Q: The site on this DUF1433 domain-containing protein sets aromatic and aliphatic strand residues beside glutamates and a charged loop. How can a nanobody cover the nonpolar surface while accommodating charges that are costly to remove from water?

The target sequence is: MLRRILLLVLAALILQGCNDMSKEEKEEIVEKSTESAVQYFKEQKGWNVVINEHEFTDRTDGTEIFLFGYEKGNKDNKVHAMVNFAEGKYEVSLIGFDEDK

The starting nanobody is: QVQLVESGGGLVQAGGSLRLSCAASGFTSSIKFMAWFRRAPGKEREFVAAIRWKNGATFYTDSVKGRFTISRDHAKNTVSLQMNSLRPEDTAVYYCAASVEVPPVSKADEWDYWGQGTRVTVSA

Computed backbone of the complex, before any changes:
Amino acid sequence: MLRRILLLVLAALILQGCNDMSKEEKEEIVEKSTESAVQYFKEQKGWNVVINEHEFTDRTDGTEIFLFGYEKGNKDNKVHAMVNFAEGKYEVSLIGFDEDK
Amino acid sequence: QVQLVESGGGLVQAGGSLRLSCAASGFTSSIKFMAWFRRAPGKEREFVAAIRWKNGATFYTDSVKGRFTISRDHAKNTVSLQMNSLRPEDTAVYYCAASVEVPPVSKADEWDYWGQGTRVTVSA
Repeated sequence: MLRRILLLVLAALILQGCNDMSKEEKEEIVEKSTESAVQYFKEQKGWNVVINEHEFTDRTDGTEIFLFGYEKGNKDNKVHAMVNFAEGKYEVSLIGFDEDK
Repeated sequence: QVQLVESGGGLVQAGGSLRLSCAASGFTSSIKFMAWFRRAPGKEREFVAAIRWKNGATFYTDSVKGRFTISRDHAKNTVSLQMNSLRPEDTAVYYCAASVEVPPVSKADEWDYWGQGTRVTVSA
């Protein structure tokens, strides 16, 4: 019994090291990261933004996602954010935008 | 396979400006991001700025926002860092970095290629 539990723990660790997130997990991360980014731009800049592109990091231990979009009603103001989704927290770590270059 | 050569470092008084340049050569068609990091004496490399090669999106550490501007010349595979309103705490060796993967941009150990560095000294 103990040997089987240890083998299952080792297999789980190996799978996590491969960074093989399910489609459902990725969709949840995109959704929640988008919510955090939209709120961040609203609170910090007063902007309503539309997020229309995302890109996960390629690294197996990466916990960051890039989001891209624009200010609603001002498409020339392109926006982007990097969100850290580690530990079930969706924290905006970096932002950028064209309006304040 | 990718070689990065920085230039533009030097000695400048506080309040002054410098422009760093980094030319990429070799197998450059795979580059997805380029960045500048810096290392002050006795410290680890810290993130300064990054640019996404595909769409030109830029990322900055808070302490340089509004003062530094990263830009790219897509045709020449060159990234530049315009540094304005320089302060003594900006004194460091500045490193160009490139990644052929999508990196967590602020983490130095996640970048594939590095230049040799160019020294920037800002005197009071």

A: We can compare variants step by step, each against the parent sequence, meaning the best design so far. All the structures and binding outcomes here are computed predictions, not measurements. Residues are numbered sequentially along each chain, not by an antibody scheme.

Q: What happens with tyrosine in place of the binder's Phe33 and asparagine in place of Phe59?

A: Phe33 in CDR1 rests against the target's Phe66, while Phe59 in CDR2 covers the target's Phe66, His80 and Leu94. The variant is predicted to bind far worse, and no reliable docked arrangement emerges. Losing the ring at 59 may uncover that patch, though the two replacements cannot be separated.

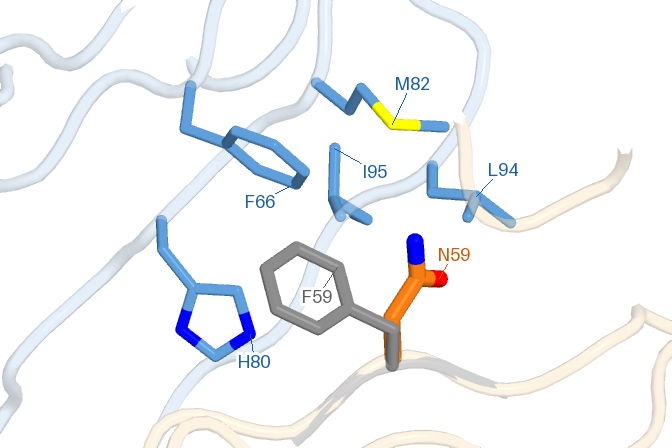
Asparagine in place of Phe59 is overlaid on the parent's pose near target Phe66, His80 and Leu94, with the old side chain gray, the new one orange and target residues blue. Here and below, any dashes link polar atoms that lie close in one sampled model; the text follows the consensus of the predictions, so the two can differ.

Q: What about asparagine in place of Thr58, with serine in place of Phe59?

A: Thr58, next to that ring in CDR2, hydrogen-bonds through its backbone to the target's His80. This pair scores far below the parent sequence, and the binder's placement becomes uncertain. A backbone bond need not depend on the side chain, so the missing ring is the likelier cause.

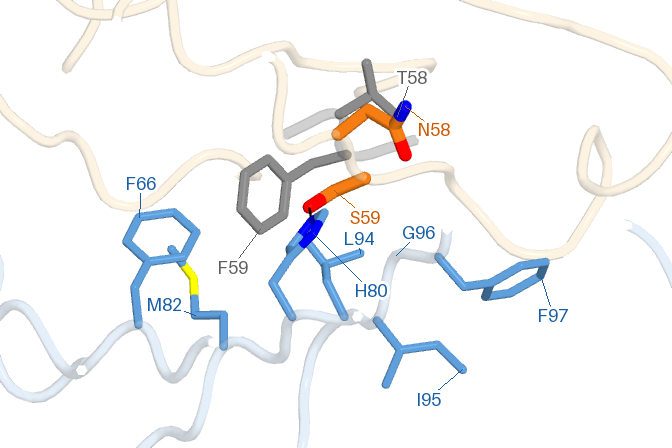
Serine in place of Phe59 and asparagine in place of Thr58 appear near target Phe66, His80 and Leu94.

Q: And valine in place of Pro104?

A: This CDR3 proline only grazes the target's Thr57, Arg59 and Glu64. Valine is predicted to bind better and joins the parent sequence. It settles against the target's Thr57 and Glu64, and that closer fit probably outweighs the loss of a salt bridge between binder Glu110 and target Arg59.

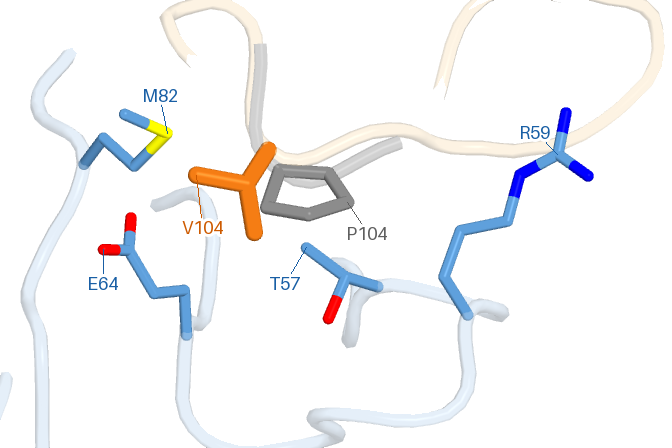
Valine in place of Pro104 is shown with target Thr57, Arg59, Glu64 and Met82.

Q: How does alanine in place of Lys107 fare?

A: Lys107 in CDR3 has no lasting contact with the target. The replacement is predicted to be tolerated, scoring about level, and is not kept. Alanine finds no partner either, which suggests this side chain contributes little to the interface.

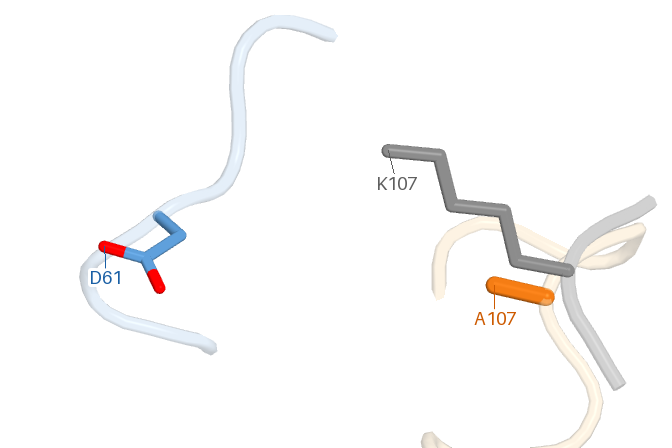
Alanine in place of Lys107 is shown with target Asp61.

Q: What does proline in place of Phe59 do?

A: This step changes only the CDR2 residue covering the target's Phe66, His80 and Leu94. It is predicted to destabilize the complex severely, leaving no dependable binding geometry. Proline removes the aromatic surface and also constrains the backbone, and either could contribute.

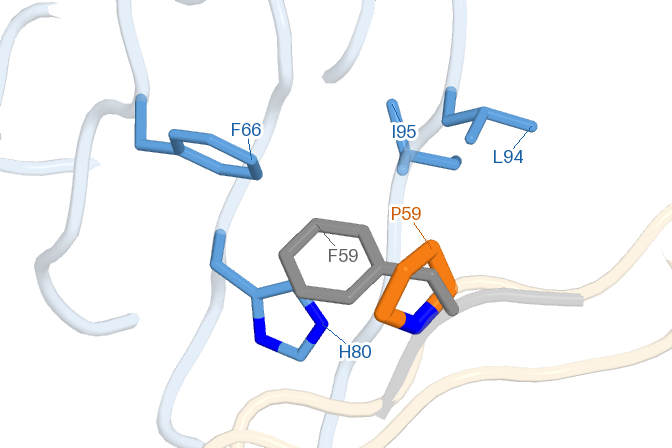
Proline in place of Phe59 is overlaid on the parent's pose beside target Phe66, His80, Leu94 and Ile95.

Q: Suppose we put isoleucine in place of Lys32?

A: Lys32 in CDR1 forms a salt bridge with the target's Asp58. The variant scores below the parent sequence. Isoleucine makes no persistent contact, so the binder apparently gives up a charge pair and gets nothing back.

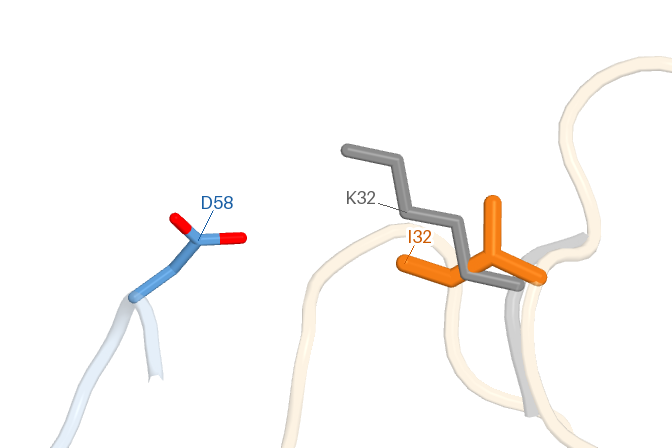
Isoleucine in place of Lys32 appears with target Asp58.

Q: And lysine in place of Glu110?

A: Glu110 in CDR3 lies against the target's Arg59 and makes a backbone hydrogen bond to it. Reversing the charge is predicted to be damaging. Lysine keeps that bond and forms a salt bridge with target Asp61, but binder Val104 loses contact with target Glu64. That loss, or a positive charge so near the arginine, may cost more than the new bridge supplies.

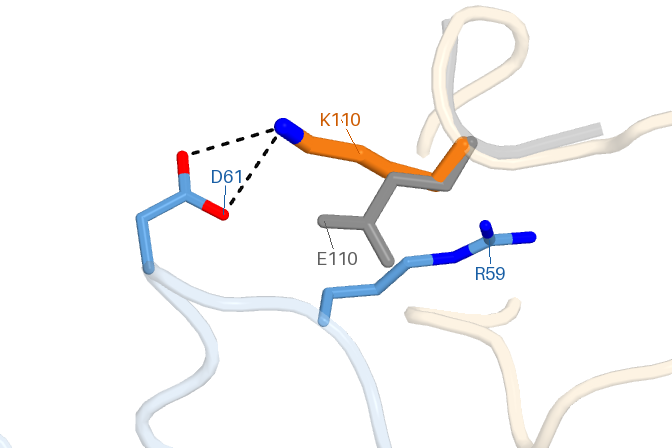
Lysine in place of Glu110 is drawn with target Arg59 and Asp61.

Q: What follows from tyrosine in place of Ala57?

A: This small CDR2 residue sits against the target's Phe68 and His80. Tyrosine is predicted to bind far worse, and the nanobody cannot be placed with confidence. A space that suits a methyl group probably cannot accommodate a phenol ring.

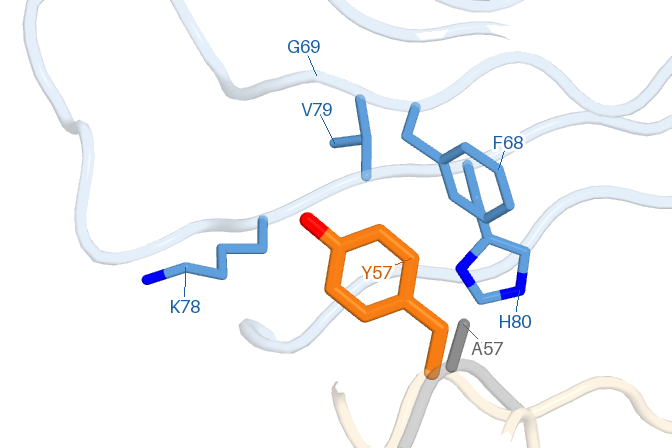
Tyrosine in place of Ala57 is shown near target Phe68, Lys78 and His80.

Q: How about glutamine in place of Asn55, together with threonine in place of Val104?

A: Asn55 in CDR2 brushes the target's Phe68, and Val104 rests on the target's Thr57 and Glu64. Together the replacements score below the parent sequence. Gln55 has no stable contact, and Thr104 retains only the one with Glu64. Exchanging a valine methyl for a hydroxyl may weaken the packing, but either replacement could be responsible.

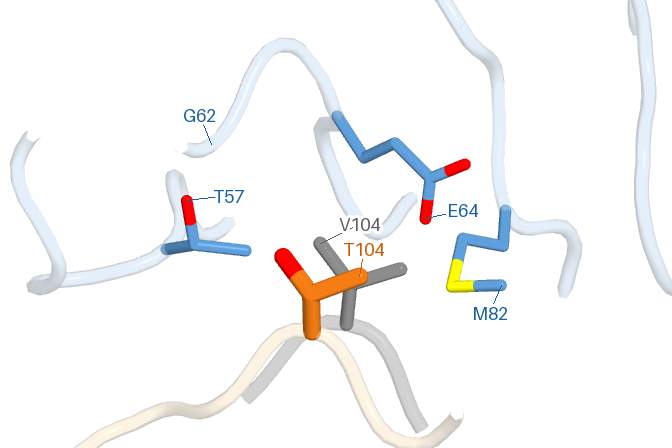
Threonine in place of Val104 appears with target Thr57, Glu64 and Met82.

Q: What is the result with histidine in place of Phe59?

A: The parent's phenyl ring spans the target's Phe66, His80 and Leu94. Histidine is predicted to be severely damaging, with no trustworthy model of the complex. It is aromatic but smaller and more polar, so the variants at this position together suggest a need for a broad hydrophobic face.

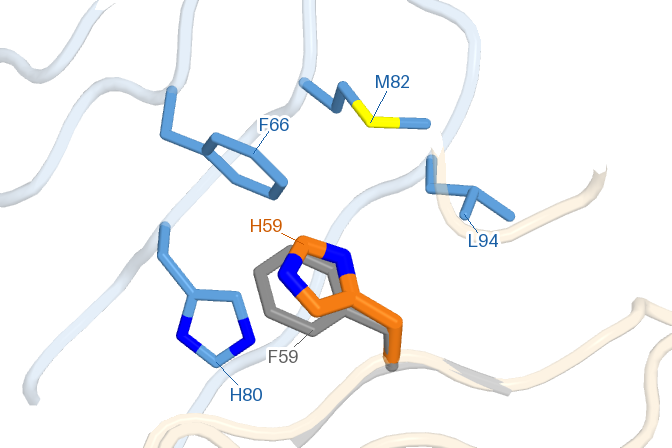
Histidine in place of Phe59 is overlaid on the parent's pose among target Phe66, His80, Met82 and Leu94.

Q: And glutamate in place of Val102?

A: Val102 in CDR3 nestles among the target's Glu55, Thr57, Asp58 and Phe66, and its backbone hydrogen-bonds to that of Asp58. The variant scores far below the parent sequence and has no well-defined docking position. Burying a carboxylate beside acidic residues would probably bring both repulsion and a penalty for shedding water.

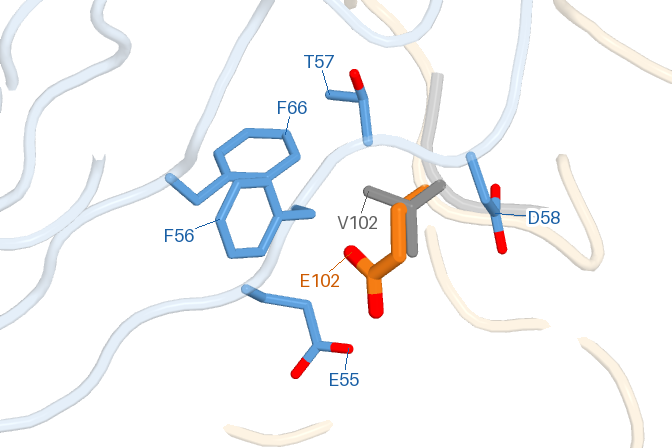
Glutamate in place of Val102 is drawn with target Glu55, Thr57, Asp58 and Phe66.

Q: What about isoleucine in place of Val100?

A: Val100 in CDR3 has only glancing contact with the target's Arg59. Predicted binding is essentially unchanged, so valine stays. Isoleucine makes no consistent contact, and its extra carbon seems to have no target surface to cover.

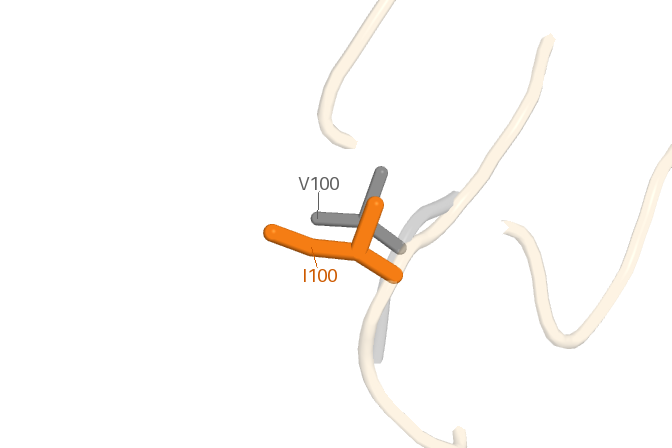
Isoleucine in place of Val100 is shown with no target residue near enough to draw.

Q: How do alanine in place of Thr58 and aspartate in place of Ser106 fare together?

A: Thr58 makes the backbone bond to the target's His80, while Ser106 in CDR3 has no regular partner on the target. The pair is predicted to be advantageous, and both are carried forward. Ala58 preserves the bond, and Asp106 lightly touches the target's Met82 and Leu94. These contacts do not clearly explain the gain, and neither replacement can be credited alone.

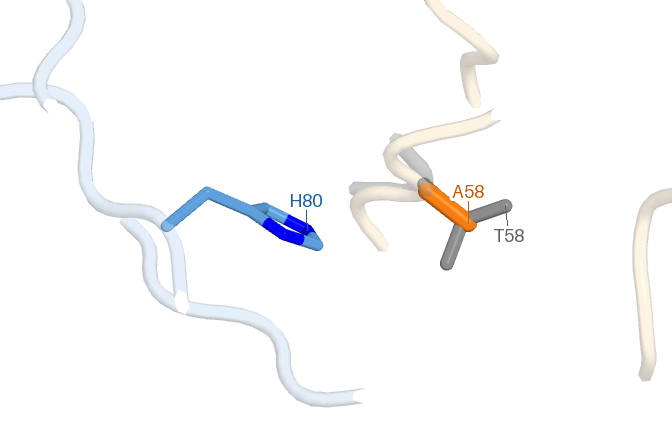
Alanine in place of Thr58 appears beside target His80.

Q: What happens with tryptophan in place of Phe33?

A: This CDR1 ring leans on the target's Phe66. Tryptophan is predicted to stabilize the complex and enters the parent sequence. It keeps that contact, while binder Phe59 now also reaches target Ile95. The larger indole may fill the space better and subtly reseat the neighboring ring.

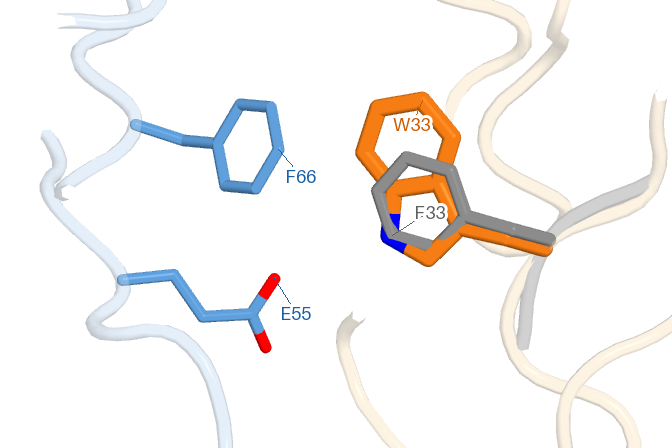
Tryptophan in place of Phe33 is shown with target Glu55 and Phe66.

Q: And phenylalanine in place of Ala57?

A: Ala57 still lies against the target's Phe68 and His80. This variant is predicted to bind far worse, although the ring touches both residues and adds target Lys78. As with tyrosine, crowding is a plausible cause, since touching more residues need not mean fitting better.

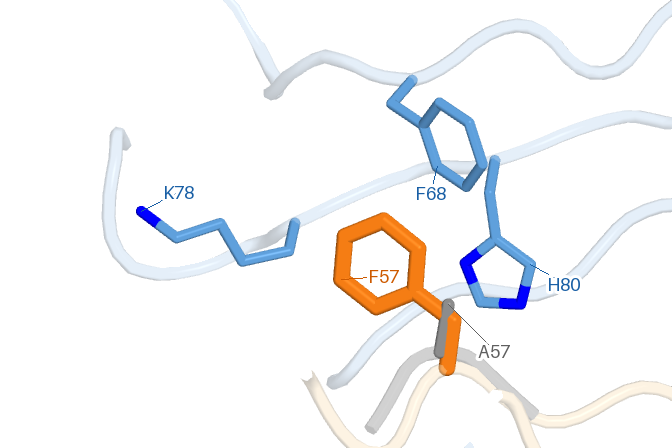
Phenylalanine in place of Ala57 is drawn with target Phe68, Lys78 and His80.

Q: What does tyrosine in place of Glu101 do?

A: In the parent sequence, this CDR3 glutamate rests against the target's Asp58. Tyrosine scores above it and is retained. The ring contacts both Asp58 and Arg59 of the target. Binder Val102 gains a backbone-to-backbone hydrogen bond with that arginine, binder Val104 regains contact with target Thr57, and binder Glu110 hydrogen-bonds to target Thr60.

Salt bridges present in the parent, from binder Lys32 to target Asp58 and binder Glu110 to target Arg59, are lost. Removing an acid from beside the aspartate and fitting the loop more closely may more than compensate.

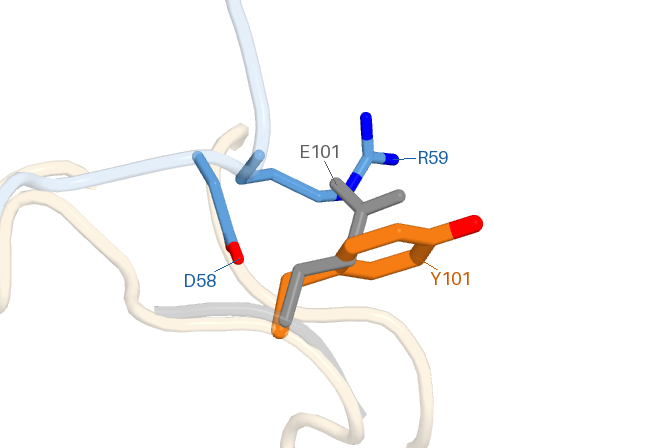
Tyrosine in place of Glu101 appears with target Asp58 and Arg59.

Q: How about asparagine in place of Asp106?

A: Asp106 now sits against the target's Leu94. The replacement scores about the same as the parent sequence and is not adopted. Asparagine holds the same contact, suggesting that the negative charge matters little here.

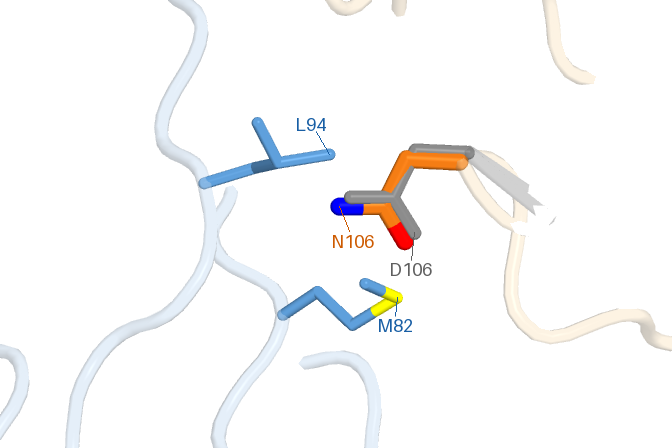
Asparagine in place of Asp106 is shown near target Met82 and Leu94.

Q: Which design comes out best overall?

A: It carries tryptophan in place of Phe33, alanine in place of Thr58, tyrosine in place of Glu101, valine in place of Pro104 and aspartate in place of Ser106. It is predicted to bind far better than the start, with a confidently modelled interface.

Its sequence is: QVQLVESGGGLVQAGGSLRLSCAASGFTSSIKWMAWFRRAPGKEREFVAAIRWKNGAAFYTDSVKGRFTISRDHAKNTVSLQMNSLRPEDTAVYYCAASVYVPVVDKADEWDYWGQGTRVTVSA

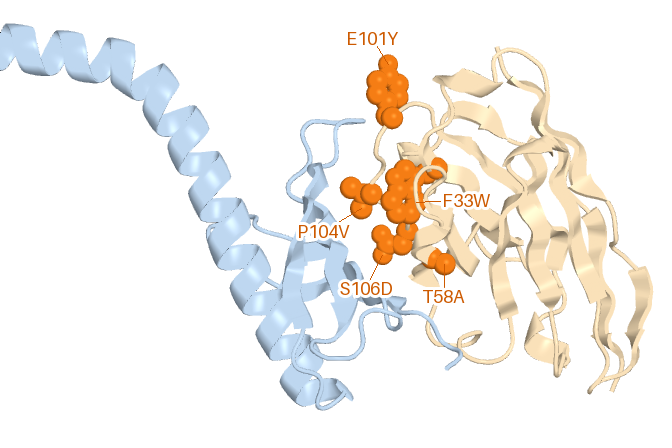
The whole final complex shows the target in pale blue and the binder in pale orange, with side chains that differ from the start as orange spheres.

Q: So what does this target want from a binder?

A: Over the strands, the predictions favor hydrophobic side chains of the appropriate size. The binder's Phe59 covers target Phe66, His80 and Leu94, its Trp33 meets target Phe66, and its Val105 lies on target Phe66 and Met82. Binder position 57 does best with alanine among the residues tried, while 58 bonds through its backbone. The binder's Arg52 pairs with target Glu53 and Glu55, though neither it nor Val105 is varied here.

Along the charged loop, the predictions favor close packing and backbone hydrogen bonds, with valines at binder positions 102 and 104 and tyrosine at 101, even at the expense of some salt bridges. The replacements tried singly at 100, 106 and 107 make little difference. The predictions disfavor polar residues or proline at 59, aromatic bulk at 57, an acid at 102, a positive charge at 110, and trading Lys32 for a side chain that finds no partner.